Substitutions in a nanobody against an ASCH domain protein

The target, an ASCH domain-containing protein from Empedobacter: MTNLFQANPNQYFSLIGKSVNDELFQSFQTEFESDISEQNIPQGKIVLYKEKGISVKIVDEMIVSIKFYLSPNPICKVYEGQNIFDLNRNIDETQVRKSNDYQRIINNDPNRLANDYSRLNCLFSFDSMTGEFLTIEILNKL

The starting nanobody, numbered sequentially rather than by an antibody scheme: QVQLQESGGGLVQAGGSLRLSCAASGNFFSLNTYGWYRQAPGKEREFVAAISSGGSTKYADSVKGRFTISRDNAKNTVYLQMNSLKPEDTAVYYCASSNGDYWGQGTQVTVSS

Structure prediction before any mutation:
């Protein structure tokens, strides 16, 4: 019943690599009892917390990533919690592209609708046509 | 639970036309970029076309002049008009949004010679 994650966003990083049976993830699920949607993927599933603007990717019963949705979209509400990793959600792609702190990620699908940048085990995604800041995703490794 | 749903695929003769639809559920359709991708058997998924919230469009070179992407914000729907179809266009076509990890089941397009 606490706000362990919402009051301390660094706790989201602690979920990465945990089993779905770990007490920390059970605390997360209790705190985020919202409109939940699940989608199966080849390697596991994605759990979407629609009212909170968060999704969790689970592979082999392990939490491999947590994604935060930062712009209006038809999938879920915008994440309105505290900044993740002290990052200002108002950063635009031009600032990120010029910064030595971010590395552009060139994936095997160059036609993806988003431009991706990495920093400190987080992936920052921007709309490739408009430059809008779309998501932050906490990953185990990039 | 599907947030994007593709329809309109089928079997068509070379030189023919098809119109694909992608119905989006939820709010804020008009604020997002949407696109179409396709995947032929044994090949990697490839970009086909995209349309931004402002109406700007982008096309893969292989479909320019033959395919037209459009959107109807009142119906929360994105369309792909495919003209002058070739056997090489045979694939499963998927709709996606720029801020979603979710893809529909796709719609099969088969172009016979």
């Amino acid at each position: 019943m606490t706000n362990l994650f919402q009051a301390n966003p660094n706790q989201y990083f602690s979920l990465i690599g945990k089993s779905v049976n770990d007490e920390l993830f059970q605390s997360f699920q209790t705190e985020f009892e919202s409109d939940i949607s699940e989608q199966n993927i080849p390697q596991g599933k994605i759990v979407l917390y629609k009212e909170k603007g968060i999704s969790v990717k689970i592979v082999d019963e392990m939490i491999v990533s947590i994604k935060f949705y930062l712009s209006p979209n038809p999938i879920c509400k915008v994440y309105e919690g505290q900044n993740i990793f002290d990052l200002n959600r108002n950063i635009d792609e031009t600032q990120v592209r010029k910064s030595n702190d971010y590395q552009r990620i060139i994936n095997n699908d160059p036609n993806r609708l988003a431009n991706d940048y990495s920093r400190l085990n987080c992936l920052f995604s921007f709309d490739s046509m408009t430059g809008e800041f779309l998501t932050i995703e906490i990953l185990n490794k990039l | 639970q599907v947030q994007l749903q593709e329809s309109g695929g089928g079997l068509v003769q070379a030189g023919g036309s098809l119109r694909l639809s992608c119905a989006a559920s939820g709010n804020f359709f008009s604020l997002n970029t949407y696109g179409w991708y396709r995947q032929a058997p044994g090949k990697e998924r490839e970009f086909v076309a995209a349309i931004s919230s402002g109406g700007s469009t982008k096309y893969a070179d292989s479909v320019k002049g033959r395919f037209t992407i459009s959107r109807d914000n009142a119906k929360n729907t994105v369309y792909l008009q495919m003209n002058s179809l070739k056997p090489e266009d045979t694939a499963v076509y998927y709709c996606a949004s720029s801020n979603g990890d979710y893809w529909g089941q796709g719609t099969q397009v088969t172009v016979s010679s």

Every structure and binding outcome here is computed, with no measurement behind it.

1. We begin with F28G in the nanobody's CDR1, where the phenylalanine rests against target loop residues P72 and N73. At first pass, the prediction is that this helps binding. Glycine only grazes those residues, so the ring is apparently dispensable, and removing it may let CDR1 settle more comfortably. This variant becomes the parent, the design we build on and compare with.

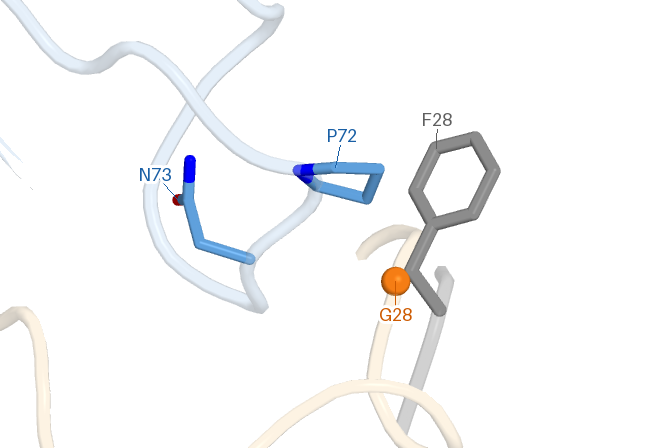
F28G beside target P72 and N73, with the old side chain gray, the new one orange and target residues blue. These views use one predicted model apiece and draw its polar contacts as dashes; the description keeps to bonds found in a majority of the models.

2. A50R changes a CDR2 alanine that just brushes target L113 and M129. Next to the parent, this variant is predicted to bind far worse. No reliable complex emerges; a long, charged arginine probably cannot fit beside these nonpolar residues.

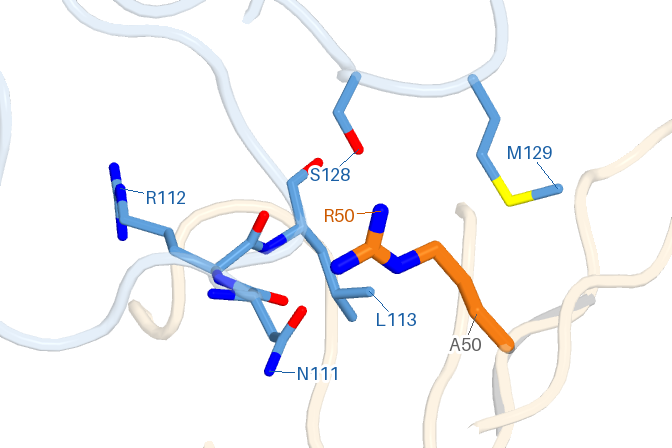
A50R laid onto the parent's pose, near target N111, L113 and M129.

3. Now take N32T/N99Q. In CDR1, N32 hydrogen-bonds to the backbone of target P72 and touches N73, which N99 in CDR3 also touches. The pair is likely an improvement in predicted binding. T32 keeps the backbone bond, while Q99 lies against target Y69, N73 and L134 and hydrogen-bonds to S71. Glutamine's extra methylene plausibly supplies that reach, though we cannot divide the credit. Both substitutions carry forward.

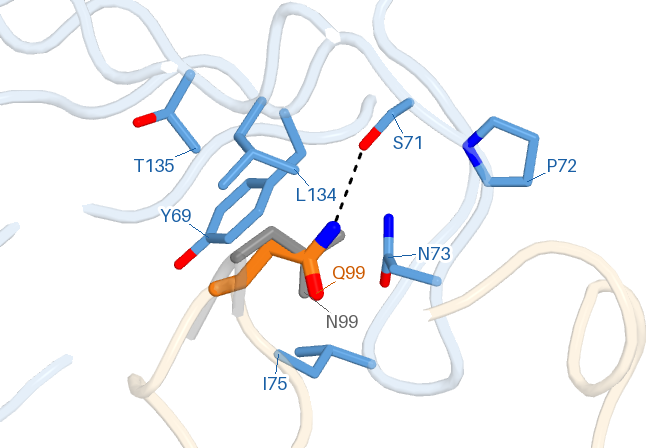
N99Q among target Y69, S71, N73 and L134.

4. Q99D replaces that glutamine, with its contacts to target Y69, S71, N73 and L134. On a quick look, it seems to hurt predicted binding. Aspartate gives up all of these and makes a backbone hydrogen bond with target R112 instead. It is probably too short, and its charge ill suited to a partly nonpolar site.

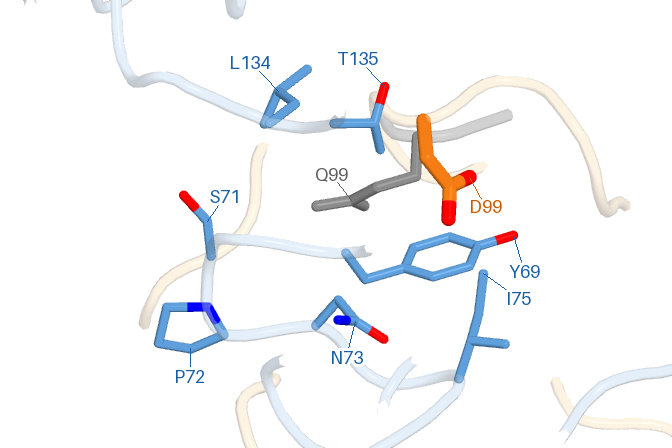
Q99D with target Y69, S71, N73 and L134.

5. In G35V/S98K, the CDR1 glycine lies at the edge of target L113, and the CDR3 serine hydrogen-bonds to target D127. Compared with the parent, the variant is expected to bind far worse. Its placement is too uncertain to read contacts from. Lysine might seem a natural partner for aspartate, but either larger side chain could crowd this area.

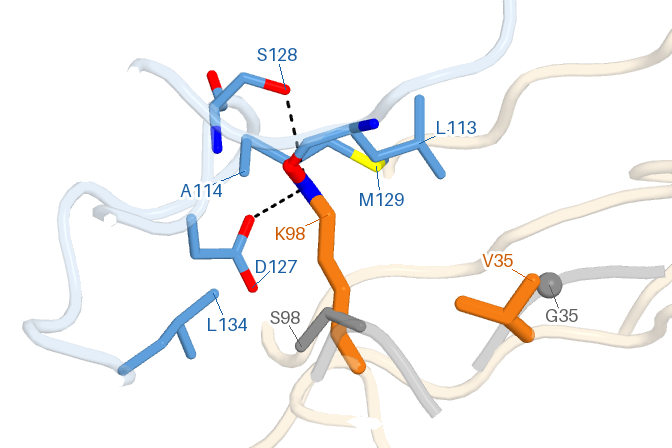
G35V/S98K near target L113, D127 and L134.

6. Next comes Y34Q/D101M. Y34 in CDR1 leans on target P74, while D101 in CDR3 forms a salt bridge with target K67 and a hydrogen bond with Y69. This is likely a setback for predicted binding. The nanobody shifts, leaving Q34 faintly touching target L113 and M101 against Q39. Losing either the ring against proline or the charge pair could be responsible.

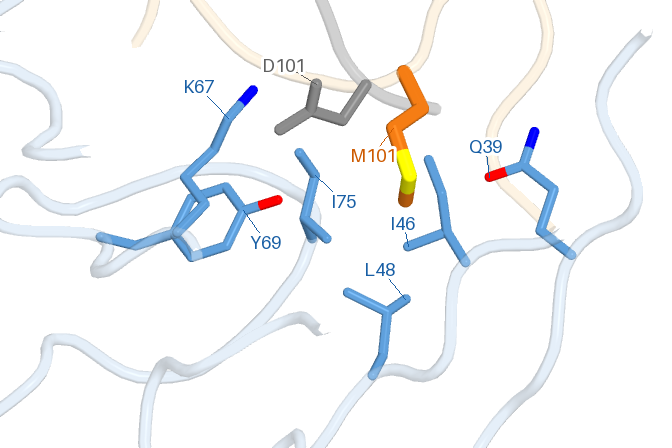
D101M with target Q39, K67 and Y69.

7. G28K/T32E changes two CDR1 residues facing target P72: the glycine skims it, and the threonine bonds to its backbone. The first computed impression is of severe harm to binding. There is no dependable pose to inspect. Long, charged side chains may suit this proline-rich loop poorly, but we cannot say which matters more.

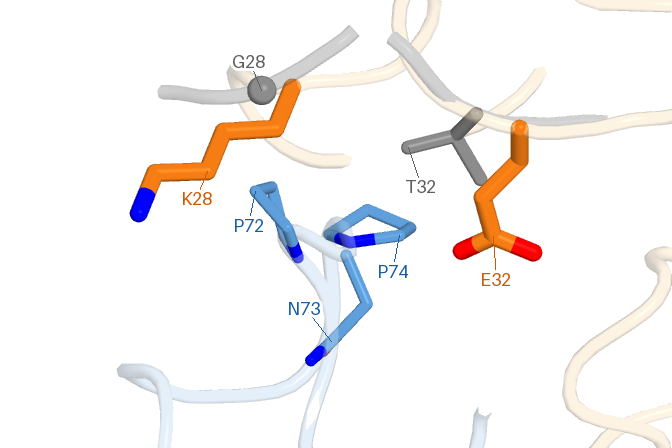
G28K/T32E beside target P72, N73 and P74.

8. With Y34K/S52V, we replace the tyrosine on target P74 and a CDR2 serine touching target M129. Set against the parent, the variant's modelled binding is far worse. V52 reaches target M129 and T130, but K34 leaves P74, the pose moves, and nanobody T32 loses its backbone bond. Both Y34 replacements accompany a shift, suggesting that the ring helps seat the nanobody, although neither is tested alone.

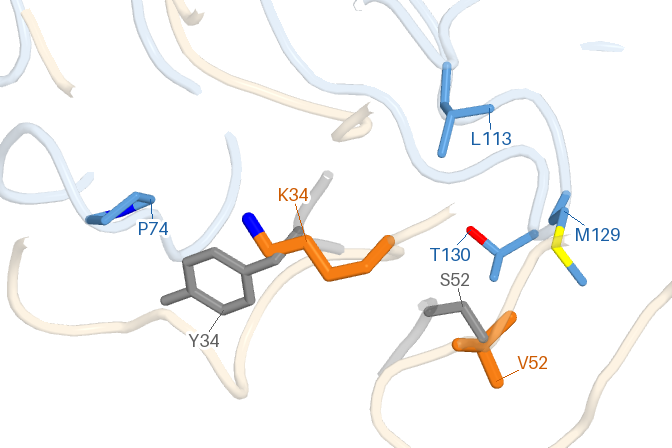
Y34K/S52V with target P74, L113, M129 and T130.

9. Q99R returns to the glutamine that spans target Y69, S71, N73 and L134. It is likely a major setback in predicted affinity. Arginine gains a salt bridge with target E132 and a bond to the P72 backbone, but abandons Y69 and S71. Nanobody T32 and Y34 also lose their hold on target P72 and P74. The new charge pair apparently cannot pay for that disruption.

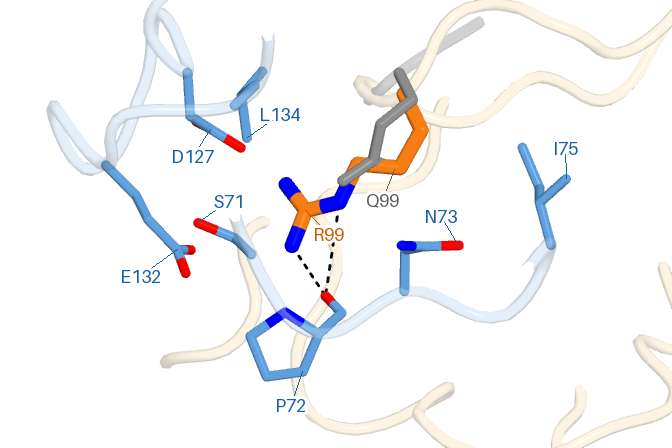
Q99R among target S71, P72, E132 and L134.

10. S52N alters only the CDR2 serine beside target M129. A quick pass suggests that it hurts predicted binding. Asparagine touches both target M129 and T130, as valine did, while nanobody A50 loses contact with target L113. The contacts offer no clear explanation, though a larger residue here may nudge CDR2 out of place.

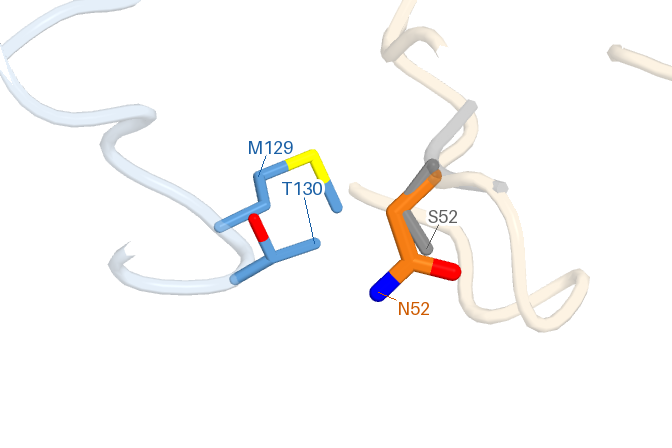
S52N beside target M129 and T130.

11. S52E/D101W replaces that same serine at target M129, along with the aspartate paired with target K67 and Y69. Next to the parent, the variant is computed to bind far worse, and no trustworthy arrangement is found. Glutamate brings charge beside a methionine, while tryptophan adds bulk and removes the salt bridge; either could be costly.

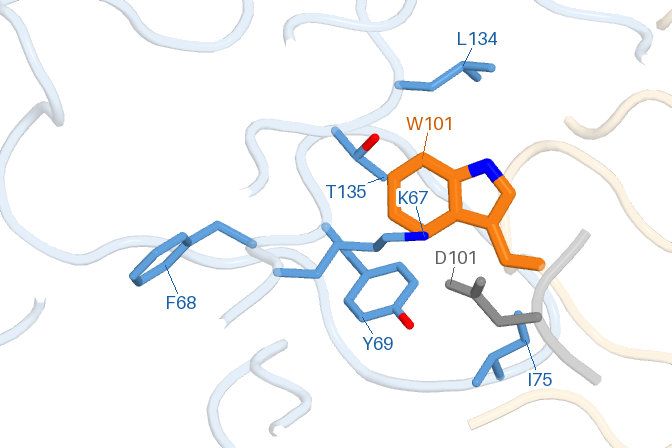
D101W laid onto the parent's pose, near target K67, Y69 and I75.

12. In G35R/Y102N, the glycine sits just within reach of target L113, and the CDR3 tyrosine lies on target I75. The predictions make this a likely large setback. With no credible pose, we can only infer that arginine is awkward beside the leucine, or that asparagine covers the isoleucine poorly.

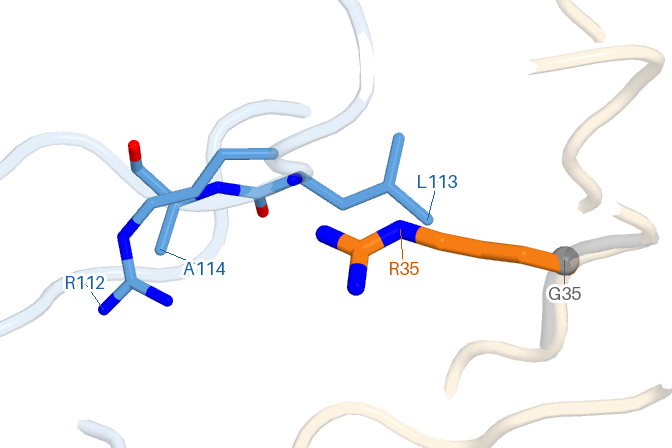
G35R laid onto the parent's pose, near target R112, L113 and A114.

13. S97P/S98K changes neighbouring CDR3 serines, one touching target P74 and the other bonded to D127. At first glance, predicted binding suffers. P97 contacts target P74 and I75, and K98 lies against D127 and L134, but with neither a hydrogen bond nor a salt bridge. Nanobody D101 also loses its bond to target Y69. Lost polar contacts may explain the result: placing opposite charges nearby does not ensure that they pair.

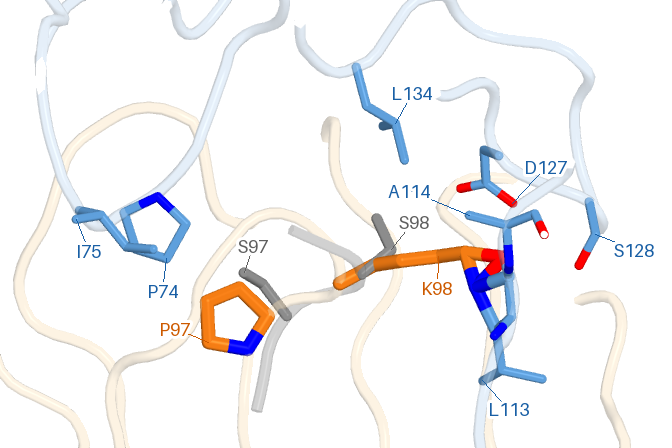
S97P/S98K with target P74, I75, D127 and L134.

14. G35L/D101E revisits the glycine near target L113 and the aspartate that engages target K67 and Y69. Compared with the parent, this variant is predicted to bind about equally well. L35 nestles against L113, and E101 preserves the salt bridge and hydrogen bond. So size alone seems not to explain the earlier results at position 35, and a longer acid can fit at 101. The parent stays.

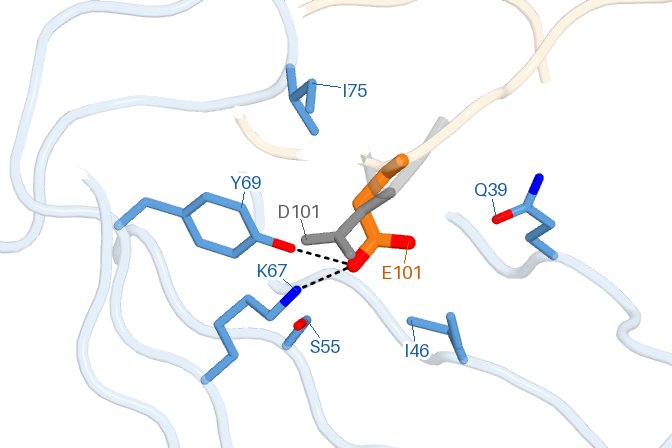
D101E with target K67, Y69 and I75.

15. Consider L31F/Y102L, where the CDR1 leucine rests on target P72 and the tyrosine on target I75. This is likely a wash for predicted binding. F31 keeps the proline contact, and L102 touches target Q39, I46 and I75, but the bonds from nanobody Q99 to target S71 and from D101 to Y69 disappear. Gains and losses may cancel, and neither substitution is kept.

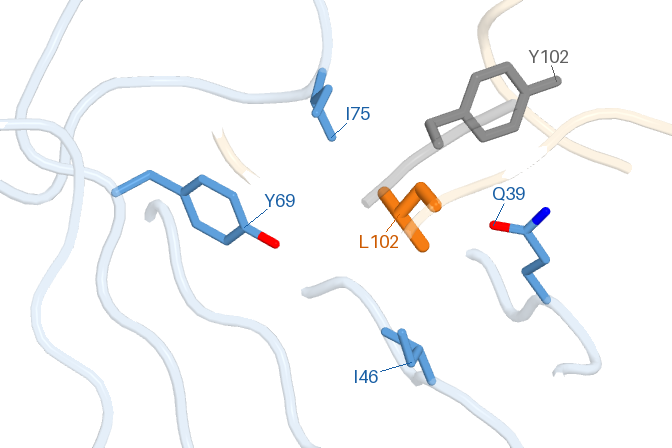
Y102L among target Q39, I46 and I75.

16. N27Q/D101G changes a CDR1 asparagine that only glances off target N73, plus the aspartate bound to target K67 and Y69. A quick look at the prediction suggests weaker binding. Q27 remains peripheral, G101 loses both polar interactions, and nanobody T32 and Y34 slip from target P72 and P74. The missing acid, or a more flexible CDR3, is a plausible cause.

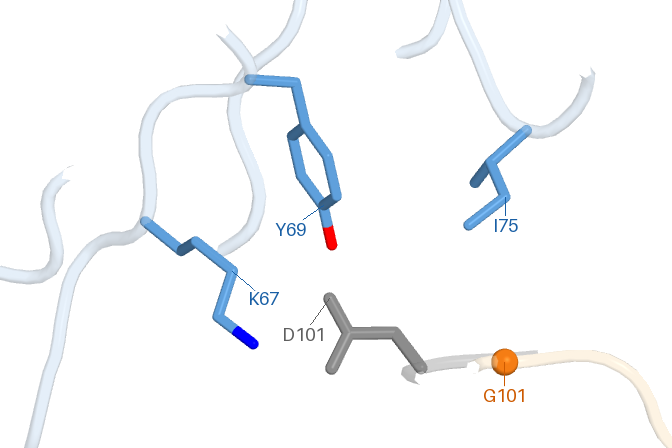
D101G near target K67, Y69 and I75.

17. S98N/Y102F replaces the serine bonded to target D127 and the tyrosine on target I75. Next to the parent, this variant is predicted to bind better. N98 keeps the D127 bond, adds one to the backbone of target L113, and touches L134. F102 spreads across target Q39, I46, L48 and I75, and framework W103 gains a backbone bond with Q39, although D101 loses its Y69 bond. An amide that both donates and accepts hydrogen bonds, and a ring on a largely hydrophobic patch, could each contribute. The pair carries forward.

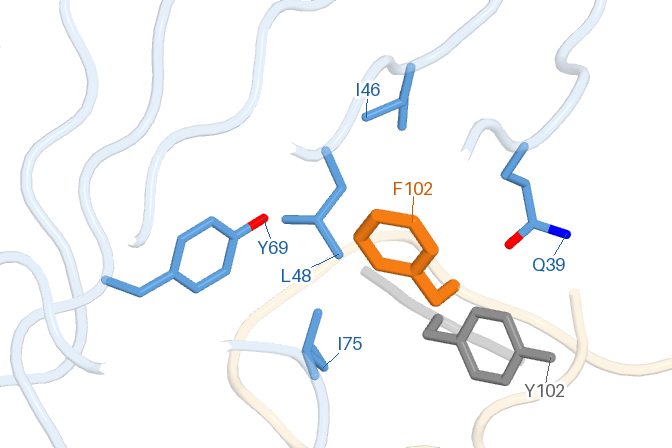
Y102F among target Q39, I46, L48 and I75.

18. G28T/F102Y changes the glycine skimming target P72 and N73 and the phenylalanine covering target Q39, I46, L48 and I75. It is likely a setback in modelled binding. Yet Y102 keeps the same neighbours, and T28 gains contact with P72 and a bond to the N73 backbone. The contacts do not explain this; lost glycine flexibility or a partly buried hydroxyl might.

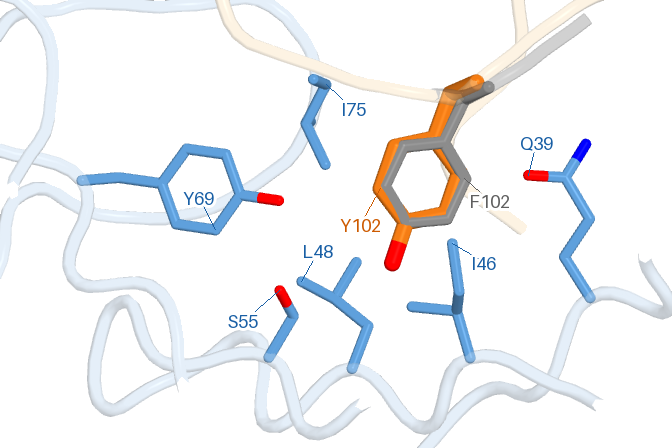
F102Y with target Q39, I46, L48 and I75.

The best design overall comes from step 17 and carries F28G/N32T/S98N/N99Q/Y102F. It is predicted to bind far better than the starting nanobody, with moderate confidence in its interface.

Its sequence is: QVQLQESGGGLVQAGGSLRLSCAASGNGFSLTTYGWYRQAPGKEREFVAAISSGGSTKYADSVKGRFTISRDNAKNTVYLQMNSLKPEDTAVYYCASNQGDFWGQGTQVTVSS

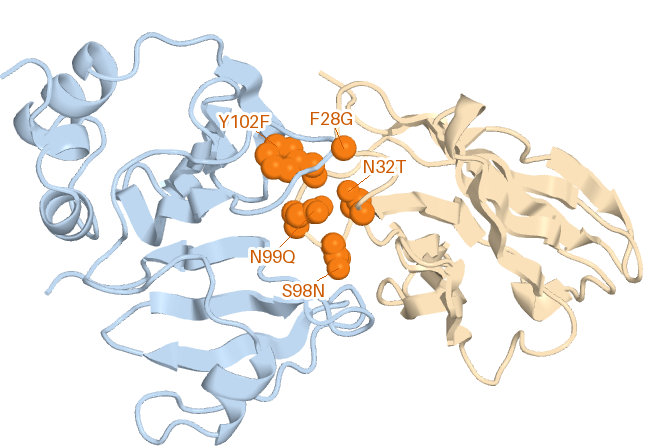
The final complex, with the target pale blue, the nanobody pale orange and side chains that differ from the start as orange spheres.

So what does this target want? In CDR3, the predictions favor neutral amides: N98 linking target D127 to the L113 backbone, and Q99 reaching Y69, N73 and L134. They favor a hydrophobic residue at nanobody position 102, with phenylalanine in the best design, over target I46, L48 and I75. An acid at 101 is the safer choice, though its removal is never tested alone, and in the final model D101 rests on target I46 without the K67 salt bridge.

Along the target's P72 to P74 loop, the predictions favor glycine at nanobody position 28, a hydrophobic residue at 31, a short hydrogen-bonding one at 32 and tyrosine at 34. Nanobody T33 and framework Y37, never varied, bond to target D127 and the N111 backbone. Beside target L113 and M129, small residues at nanobody positions 50 and 52 fare best. The predictions disfavor arginine at 50, aspartate or arginine at 99, and long charged additions generally, even where a new salt bridge forms.